Designing a nanobody against a PucR family regulator

A histidine on a loop marks one edge of the site considered here, an otherwise largely helical surface that mixes charged and nonpolar side chains. The target is a PucR family transcriptional regulator from an unclassified Streptomyces, possibly just one domain of it, and the binder is a nanobody. Every structure and outcome below is a computer prediction, and none is an assay measurement.

Target sequence: MRAVEQLGTLAELLAGVPPEVRGVFGARTLGALGDGMLRETLEVFLANNCSWARTAEALHLHVNTVHYRIERVQVLTGRDLSRLDHKLDLYAALRCL

Starting nanobody: EVQLVESGGGQVETGGSLRLSCQASGSTSRLRLMAWFRQRPGKEREFVATIRMRNNSITYGSSVKGRFTISRDNAKSTVYLQMNSLKPEDTAVYYCYAVRLVEPSWGQGTQVTVSS

Backbone model:
């Protein structure tokens, strides 16, 4: 029996979702975004609390390059990274892979 | 989650060398990058070096390029920073940094002191 009181984080909540359901959610939400430089940039961006400067620093890229890549992510996923709910969808999808 | 433990800091004379290690433990699959940052006395934290796990691309900060070398040991989930030709201005706390999925991790830092 799975202990519900272990559900203190989003990662823990998602671990309780069946693998096939997580897979469908991840694939649908990420859309055409493959596992390349755009996904790398998205993951670092989210990891740095959507800070342009800290993302550019961590990847050692010009901030304009980070902006361009995030714009491409938005096109490929259909998500708007200025919206909290869309950030959460992408964050959760990445943790479902 | 990933925990990072730095080692190899210490005191060394100008012109000397040190090798820092950062061992990642916990869930180390799916690391996106590992990096070194440093904070010199009275200064903001600054970028030192990064290695991207996707393609092993390496980038250095301009102040350390040619003197420092970042490398990795995939079998041990460890990243190294070889620091040669050290100068007093390299005195700093050196921090290991990693991103796994969308989660950042920082080490506690290791002091490097370069004496004249």
């Amino acid at each position: 029996m799975r202990a519900v009181e272990q559900l203190g984080t989003l990662a823990e909540l998602l671990a309780g979702v069946p693998p096939e359901v997580r897979g469908v959610f991840g694939a649908r939400t990420l859309g055409a975004l493959g596992d390349g430089m755009l996904r790398e940039t998205l993951e670092v961006f989210l990891a740095n609390n959507c800070s342009w400067a800290r993302t550019a620093e961590a990847l050692h890229l010009h901030v304009n390059t980070v902006h361009y890549r995030i714009e491409r992510v938005q096109v490929l996923t259909g998500r708007d990274l200025s919206r909290l709910d869309h950030k959460l969808d992408l964050y959760a999808a990445l943790r479902c892979l | 989650e990933v925990q990072l433990v730095e080692s190899g800091g210490g005191q060394v004379e100008t012109g000397g060398s040190l090798r820092l290690s950062c061992q990642a433990s916990g869930s180390t699959s799916r690391l996106r990058l590992m990096a070194w940052f440093r904070q010199r006395p009275g200064k903001e934290r600054e970028f030192v070096a990064t290695i991207r796990m996707r393609n092993n691309s390496i980038t250095y900060g301009s102040s350390v390029k040619g003197r420092f070398t970042i490398s990795r040991d995939n079998a041990k989930s460890t990243v190294y920073l070889q620091m040669n030709s050290l100068k007093p201005e390299d005195t700093a706390v050196y921090y290991c940094y990693a991103v796994r999925l969308v989660e950042p991790s920082w080490g506690q830092g290791t002091q490097v002191t370069v004496s004249s």

Numbering runs sequentially along each chain, with no antibody numbering scheme. At the start, the binder's CDR1 and CDR2 loops face an acidic stretch of the target comprising Asp35, Glu40 and Glu43. CDR3 lies across the helices bearing target Ala47, Asn48 and Arg95, while framework phenylalanines rest on target Glu57 and His60. Each candidate makes one edit to the incumbent, the best design so far, and is compared with it.

1. L101R changes a CDR3 leucine that only grazes target Glu43 and Leu94. The candidate scores below the incumbent and is dropped. No reliable pose emerges, so its contacts are unknown. A longer, charged side chain may be hard to accommodate here, even with a glutamate nearby.

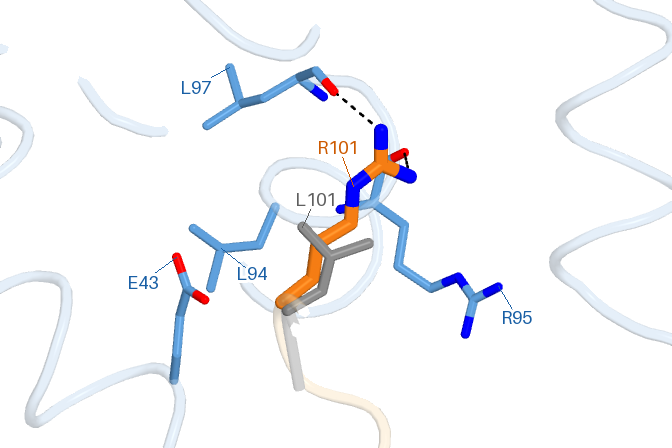
L101R near target Glu43, Leu94, Arg95 and Leu97, with the old side chain gray, the new one orange and the target's residues blue. The close-ups each come from a single predicted structure, whose polar contacts are dashed; some don't hold up in repeat predictions, and the text doesn't count them.

2. Y97K replaces the CDR3 tyrosine that hydrogen bonds to target Asn48 and lies against target Ala58. The edit is expected to reduce affinity greatly. The complex cannot be placed with confidence. Lysine can donate hydrogen bonds, but probably cannot imitate a rigid ring that presents a polar tip.

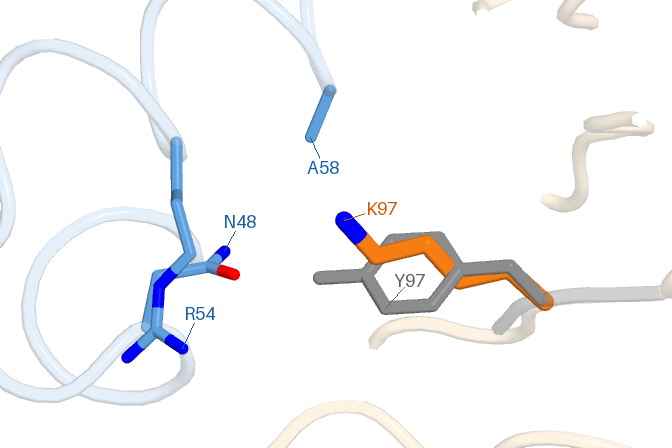
Y97K laid onto the earlier design's pose, with target Asn48, Arg54 and Ala58.

3. In CDR2, Thr59 sits against target His60, and T59I makes it isoleucine. This scores below the incumbent, and the prediction settles on no dependable pose. Both side chains branch at the beta carbon, so the added bulk or the missing hydroxyl is the likely cause.

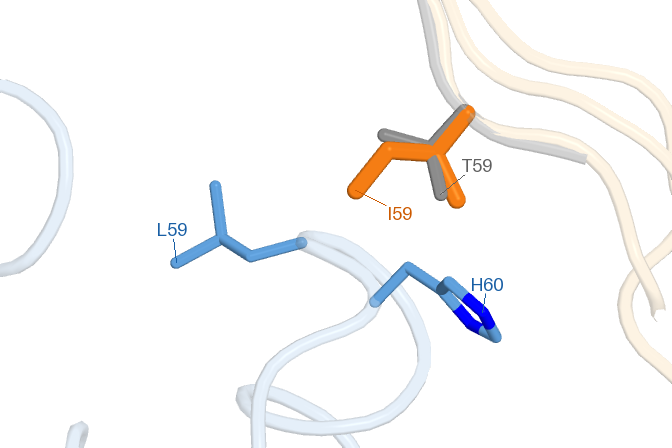
T59I superimposed on the earlier pose, beside target Leu59 and His60.

4. V99R alters a CDR3 valine nestled against target Val44 and Ala47. Predicted affinity falls sharply. With no trustworthy pose, the reason is an inference: a small nonpolar patch offers little room to arginine and little compensation for burying its charge.

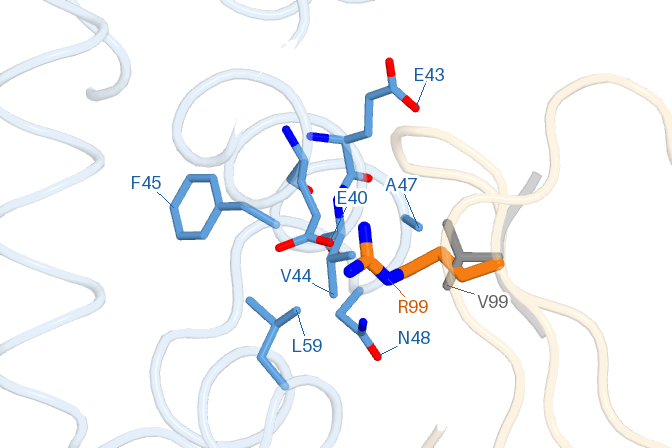
V99R placed on the earlier pose, among target Glu40, Glu43, Val44, Ala47 and Asn48.

5. T59M returns to the binder threonine beside target His60, this time with methionine. The candidate scores far below the incumbent, and its binding geometry is uncertain. Taken with isoleucine, this suggests that the position prefers something small or polar to a larger nonpolar side chain, whether branched or flexible.

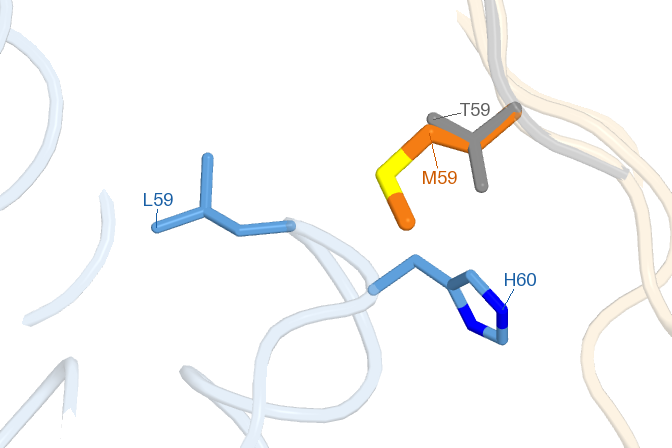
T59M overlaid on the earlier pose, with target Leu59 and His60.

6. P104I exchanges the CDR3 proline that touches target Ala47 for isoleucine. The candidate scores far above the incumbent and takes its place. Ile104 keeps the Ala47 contact and also reaches target Asn48, although binder Val99 loses touch with Ala47. The longer reach may explain the gain, as may freeing the backbone from proline's ring.

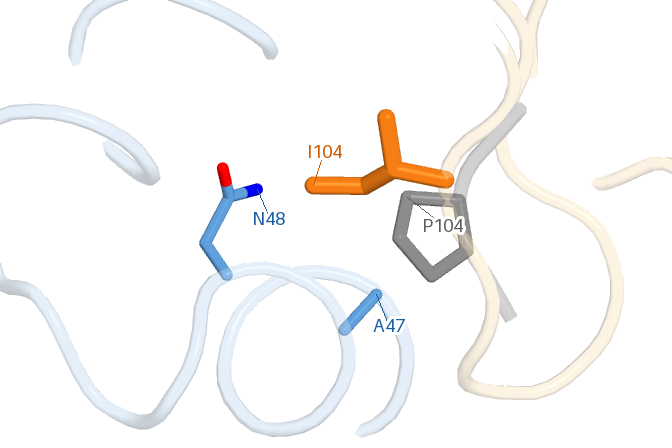
P104I with target Ala47 and Asn48.

7. M53S shortens a CDR2 methionine that has no consistent contact with the target. It scores below the incumbent, which now carries Ile104. Serine makes no lasting contact either, but binder Arg54 loses its salt bridge to target Glu40, and binder Arg52 comes close to the like-charged target Arg69. The methionine perhaps helps to position the arginines on either side of it.

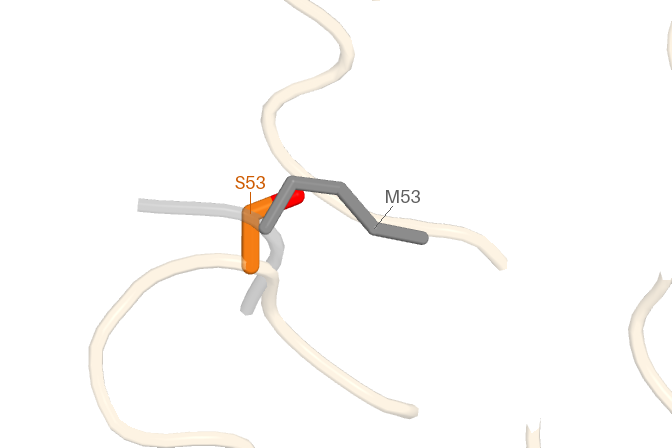
M53S, with no target residue near enough to be drawn.

8. Y97M revisits the binder tyrosine that spans target Asn48 and Ala58. A large reduction in affinity is expected. Methionine still meets Ala58 but makes no hydrogen bond to Asn48. Farther off, binder Arg54 trades its contacts with target Gly36, Met37 and Glu40 for a hydrogen bond to the backbone of target Asp35. Nonpolar contact alone seems insufficient at position 97.

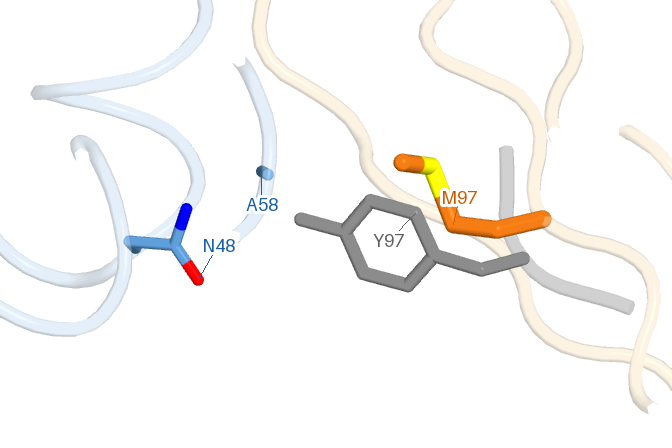
Y97M with target Asn48 and Ala58.

9. Binder Arg54, in CDR2, lies over target Gly36 and Met37 and forms a salt bridge with target Glu40. R54T substitutes threonine, and the result scores below the incumbent. The new residue has no persistent target contact, presumably being too short to reach. Binder Arg30 gains contact with target Leu97, which evidently does not make up the loss.

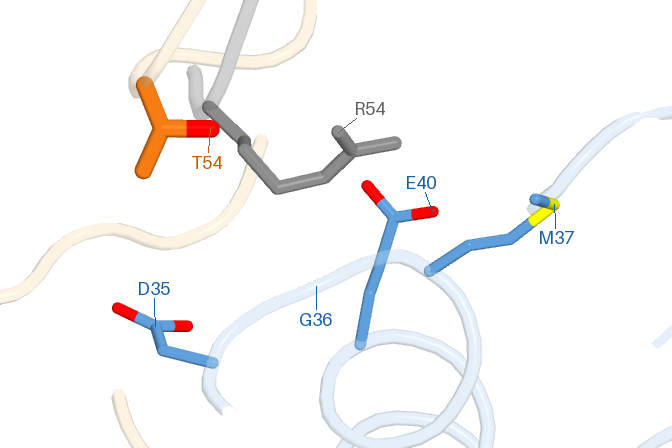
R54T with target Asp35, Gly36, Met37 and Glu40.

10. E103W puts tryptophan in place of the CDR3 glutamate that both leans on target Arg95 and pairs with its charge. The edit is expected to reduce affinity substantially. Tryptophan still lies against Arg95, but the salt bridge is gone, and binder Val102 loses contact with target Glu43. An aromatic ring can pair well with arginine in general, yet here the negative charge appears to matter more.

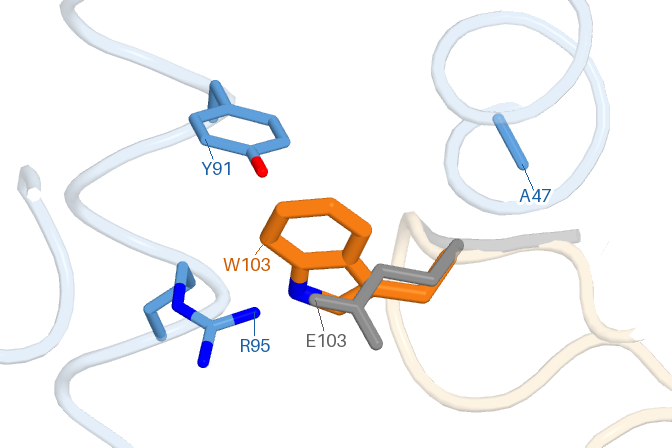
E103W with target Ala47, Tyr91 and Arg95.

11. Y97L tests leucine where the binder tyrosine meets target Asn48 and Ala58. The candidate scores far below the incumbent and yields no credible pose. Lysine, methionine and leucine all lack both the ring and its hydroxyl, so the comparison favors tyrosine without showing which feature matters more.

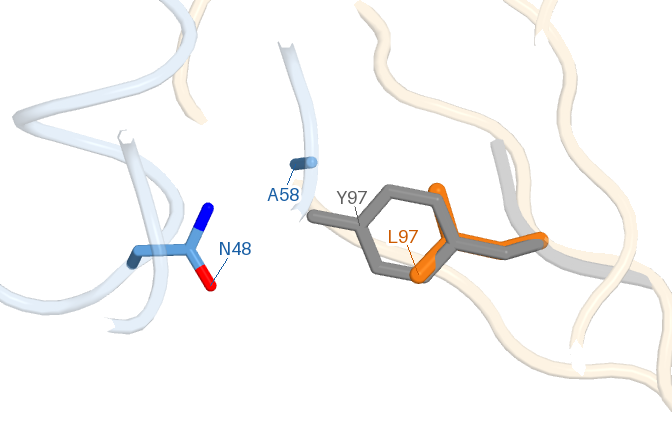
Y97L laid onto the earlier pose, with target Asn48 and Ala58.

12. L101Y enlarges the CDR3 leucine, which in the incumbent brushes target Glu43, Leu94 and Arg95. Affinity is predicted to drop steeply. Tyrosine settles against Arg95, while binder Glu103 stops packing there and binder Arg54 loses its salt bridge with target Glu40. The ring may crowd its neighbor. As with arginine, a larger side chain seems to fit this position poorly.

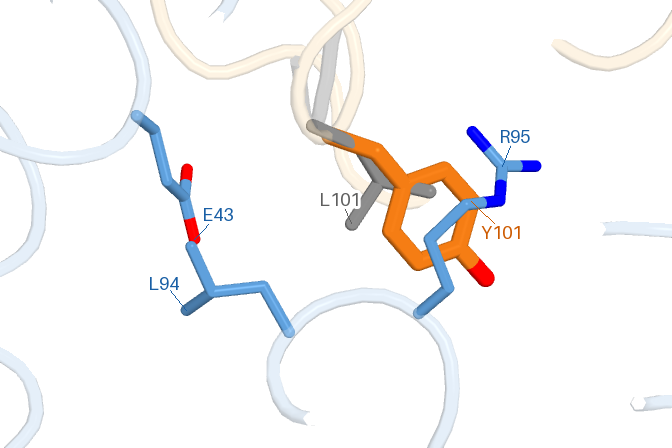
L101Y with target Glu43, Leu94 and Arg95.

13. Binder Arg32, in CDR1, forms salt bridges with target Asp35 and Glu43, rests on target Glu40 and Glu43, and lies near the like-charged target Arg39. R32P makes it proline. This scores far below the incumbent. Proline only skims the glutamates, and binder Arg30 loses its hydrogen bond to the backbone of target Leu97. Proline's constrained backbone may distort the loop.

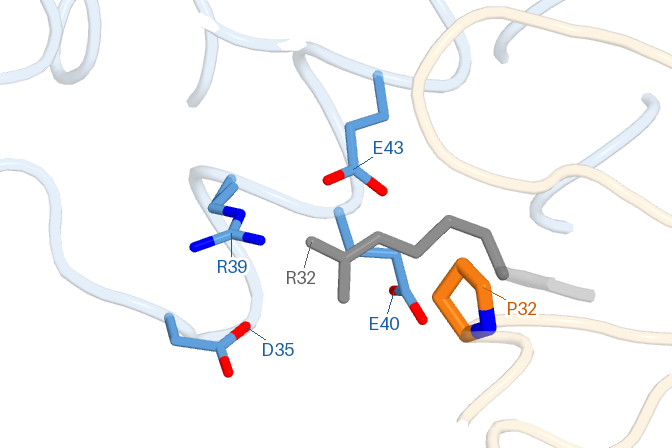
R32P with target Asp35, Arg39, Glu40 and Glu43.

14. R32V replaces the same arginine, with its mix of favorable and unfavorable charged neighbors, by valine. The edit is expected to enhance affinity, and the candidate becomes the incumbent. Val32 gives up the salt bridges but stays packed against target Glu40 and Glu43, with no charge to repel target Arg39. Proline also removes the charge but loses the close fit, so the gain probably depends on relieving repulsion while preserving packing and loop shape.

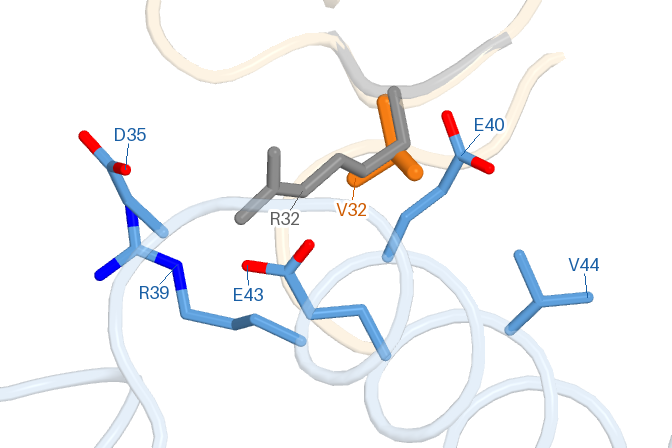
R32V with target Asp35, Arg39, Glu40, Glu43 and Val44.

15. R52T shortens the CDR2 arginine that packs and forms a salt bridge with target Glu40 and hydrogen bonds to the backbone of target Leu59. The candidate scores level with the incumbent, which stays, carrying Val32 and Ile104. Threonine keeps only the packing on Glu40. Binder Thr50 gains a hydrogen bond to the backbone of target Ala58, and binder Arg54 switches its salt bridge from Glu40 to target Asp35. These rearrangements plausibly offset the losses.

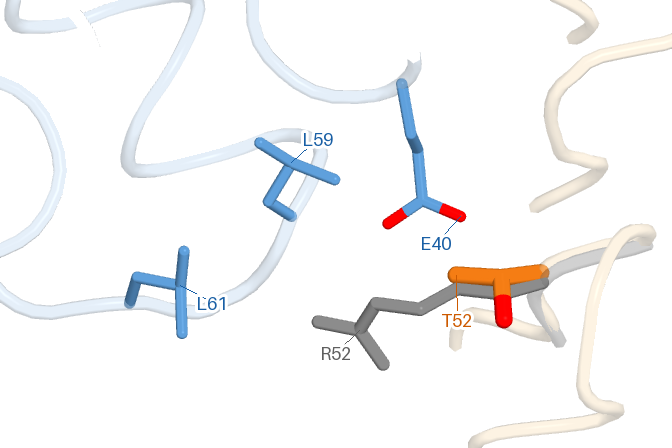
R52T with target Glu40, Leu59 and Leu61.

16. V102D places aspartate where a CDR3 valine fits against target Leu46, Tyr91 and Leu94. The edit is expected to reduce affinity severely. Aspartate keeps Tyr91 but loses the leucines, and it forms a salt bridge with target Arg95 while binder Glu103 loses its own. The candidate thus appears to sacrifice hydrophobic packing merely to move an existing charge pair.

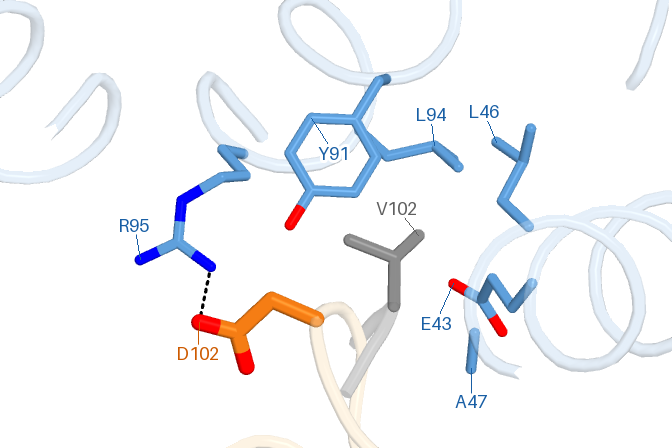
V102D with target Glu43, Leu46, Tyr91, Leu94 and Arg95.

17. I104Q substitutes glutamine for the CDR3 isoleucine lying on target Ala47 and Asn48. Predicted affinity is essentially unchanged, and isoleucine is retained. Glutamine hydrogen bonds to Asn48 and binder Val99 regains Ala47, while binder Tyr60 loses a backbone hydrogen bond to target His60. A polar contact with Asn48 seems to serve about as well as a nonpolar one.

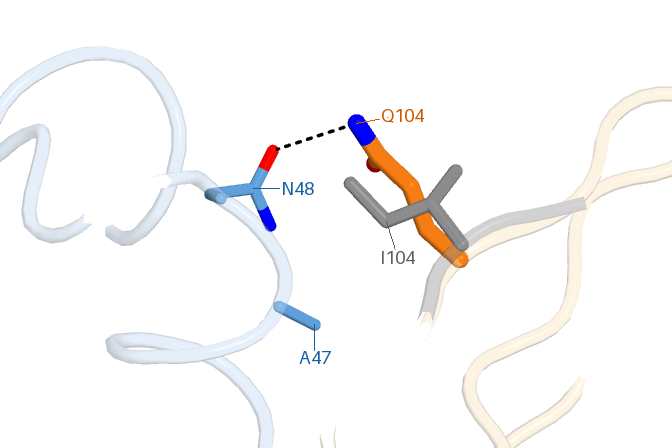
I104Q with target Ala47 and Asn48.

18. I104R tries arginine at the same spot over target Ala47 and Asn48. It scores on a par with the incumbent and is not adopted. Arginine hydrogen bonds to Asn48, though it comes near the target's own Arg54, and binder Val99 and Tyr60 change as they do with glutamine. Reaching Asn48, or simply not being proline, may count for more here than side chain chemistry.

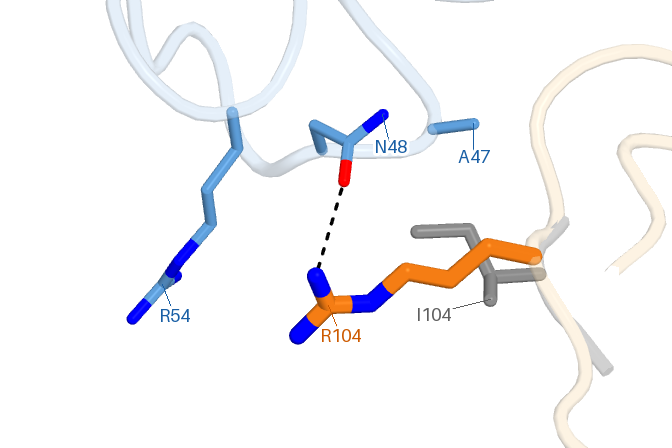
I104R with target Ala47, Asn48 and Arg54.

19. L33R changes a CDR1 leucine that sits against target Val44 and Leu59. The candidate scores far below the incumbent. Arginine keeps Leu59 and gains a salt bridge with target Glu40, but leaves Val44. Binder Arg30 and Arg52 also lose their hydrogen bonds to the backbones of target Leu94 and Leu59, respectively. The new charge pair probably cannot repay the lost nonpolar fit and the disturbance around it.

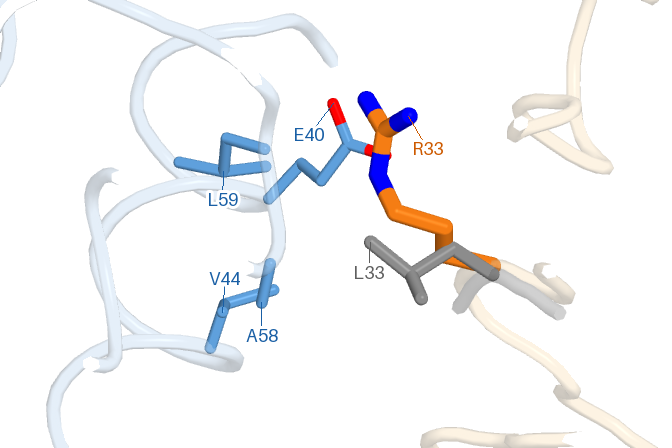
L33R with target Glu40, Val44, Ala58 and Leu59.

The best design overall carries P104I and R32V. It scores far above the starting nanobody, and its interface is predicted with confidence.

Final nanobody: EVQLVESGGGQVETGGSLRLSCQASGSTSRLVLMAWFRQRPGKEREFVATIRMRNNSITYGSSVKGRFTISRDNAKSTVYLQMNSLKPEDTAVYYCYAVRLVEISWGQGTQVTVSS

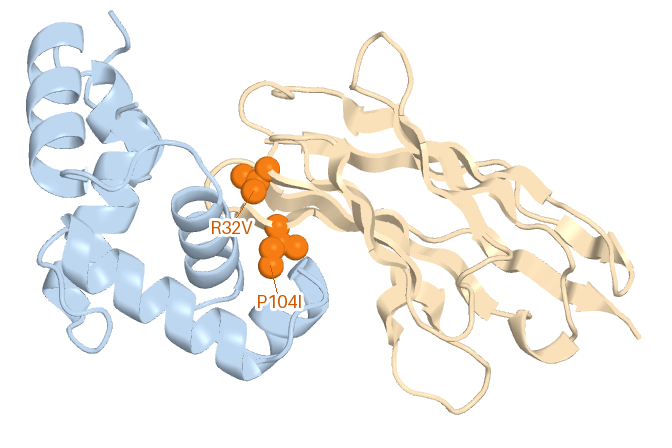
The whole final complex, with the target pale blue, the binder pale orange and the side chains that differ from the start as orange spheres.

For this target, the predictions favor compact nonpolar side chains over its hydrophobic patches: binder Leu33 and Val99 on target Val44, and binder Val102 on target Leu46, Tyr91 and Leu94. Charge is disfavored at all of these positions, even when it makes a salt bridge. Binder position 32 does best with valine against target Glu40 and Glu43, and poorly with proline.

The polar contacts that the predictions favor are specific: binder Tyr97 with target Asn48, binder Glu103 with target Arg95, and binder Arg54 with the acidic stretch around target Glu40. Position 104 does well with a side chain that reaches Asn48, whether isoleucine, glutamine or arginine, and position 52 accepts threonine as readily as arginine. Finally, the predictions argue against enlarging binder Thr59 beside target His60, enlarging binder Leu101, or trimming binder Met53, even though the last two touch the target little or not at all.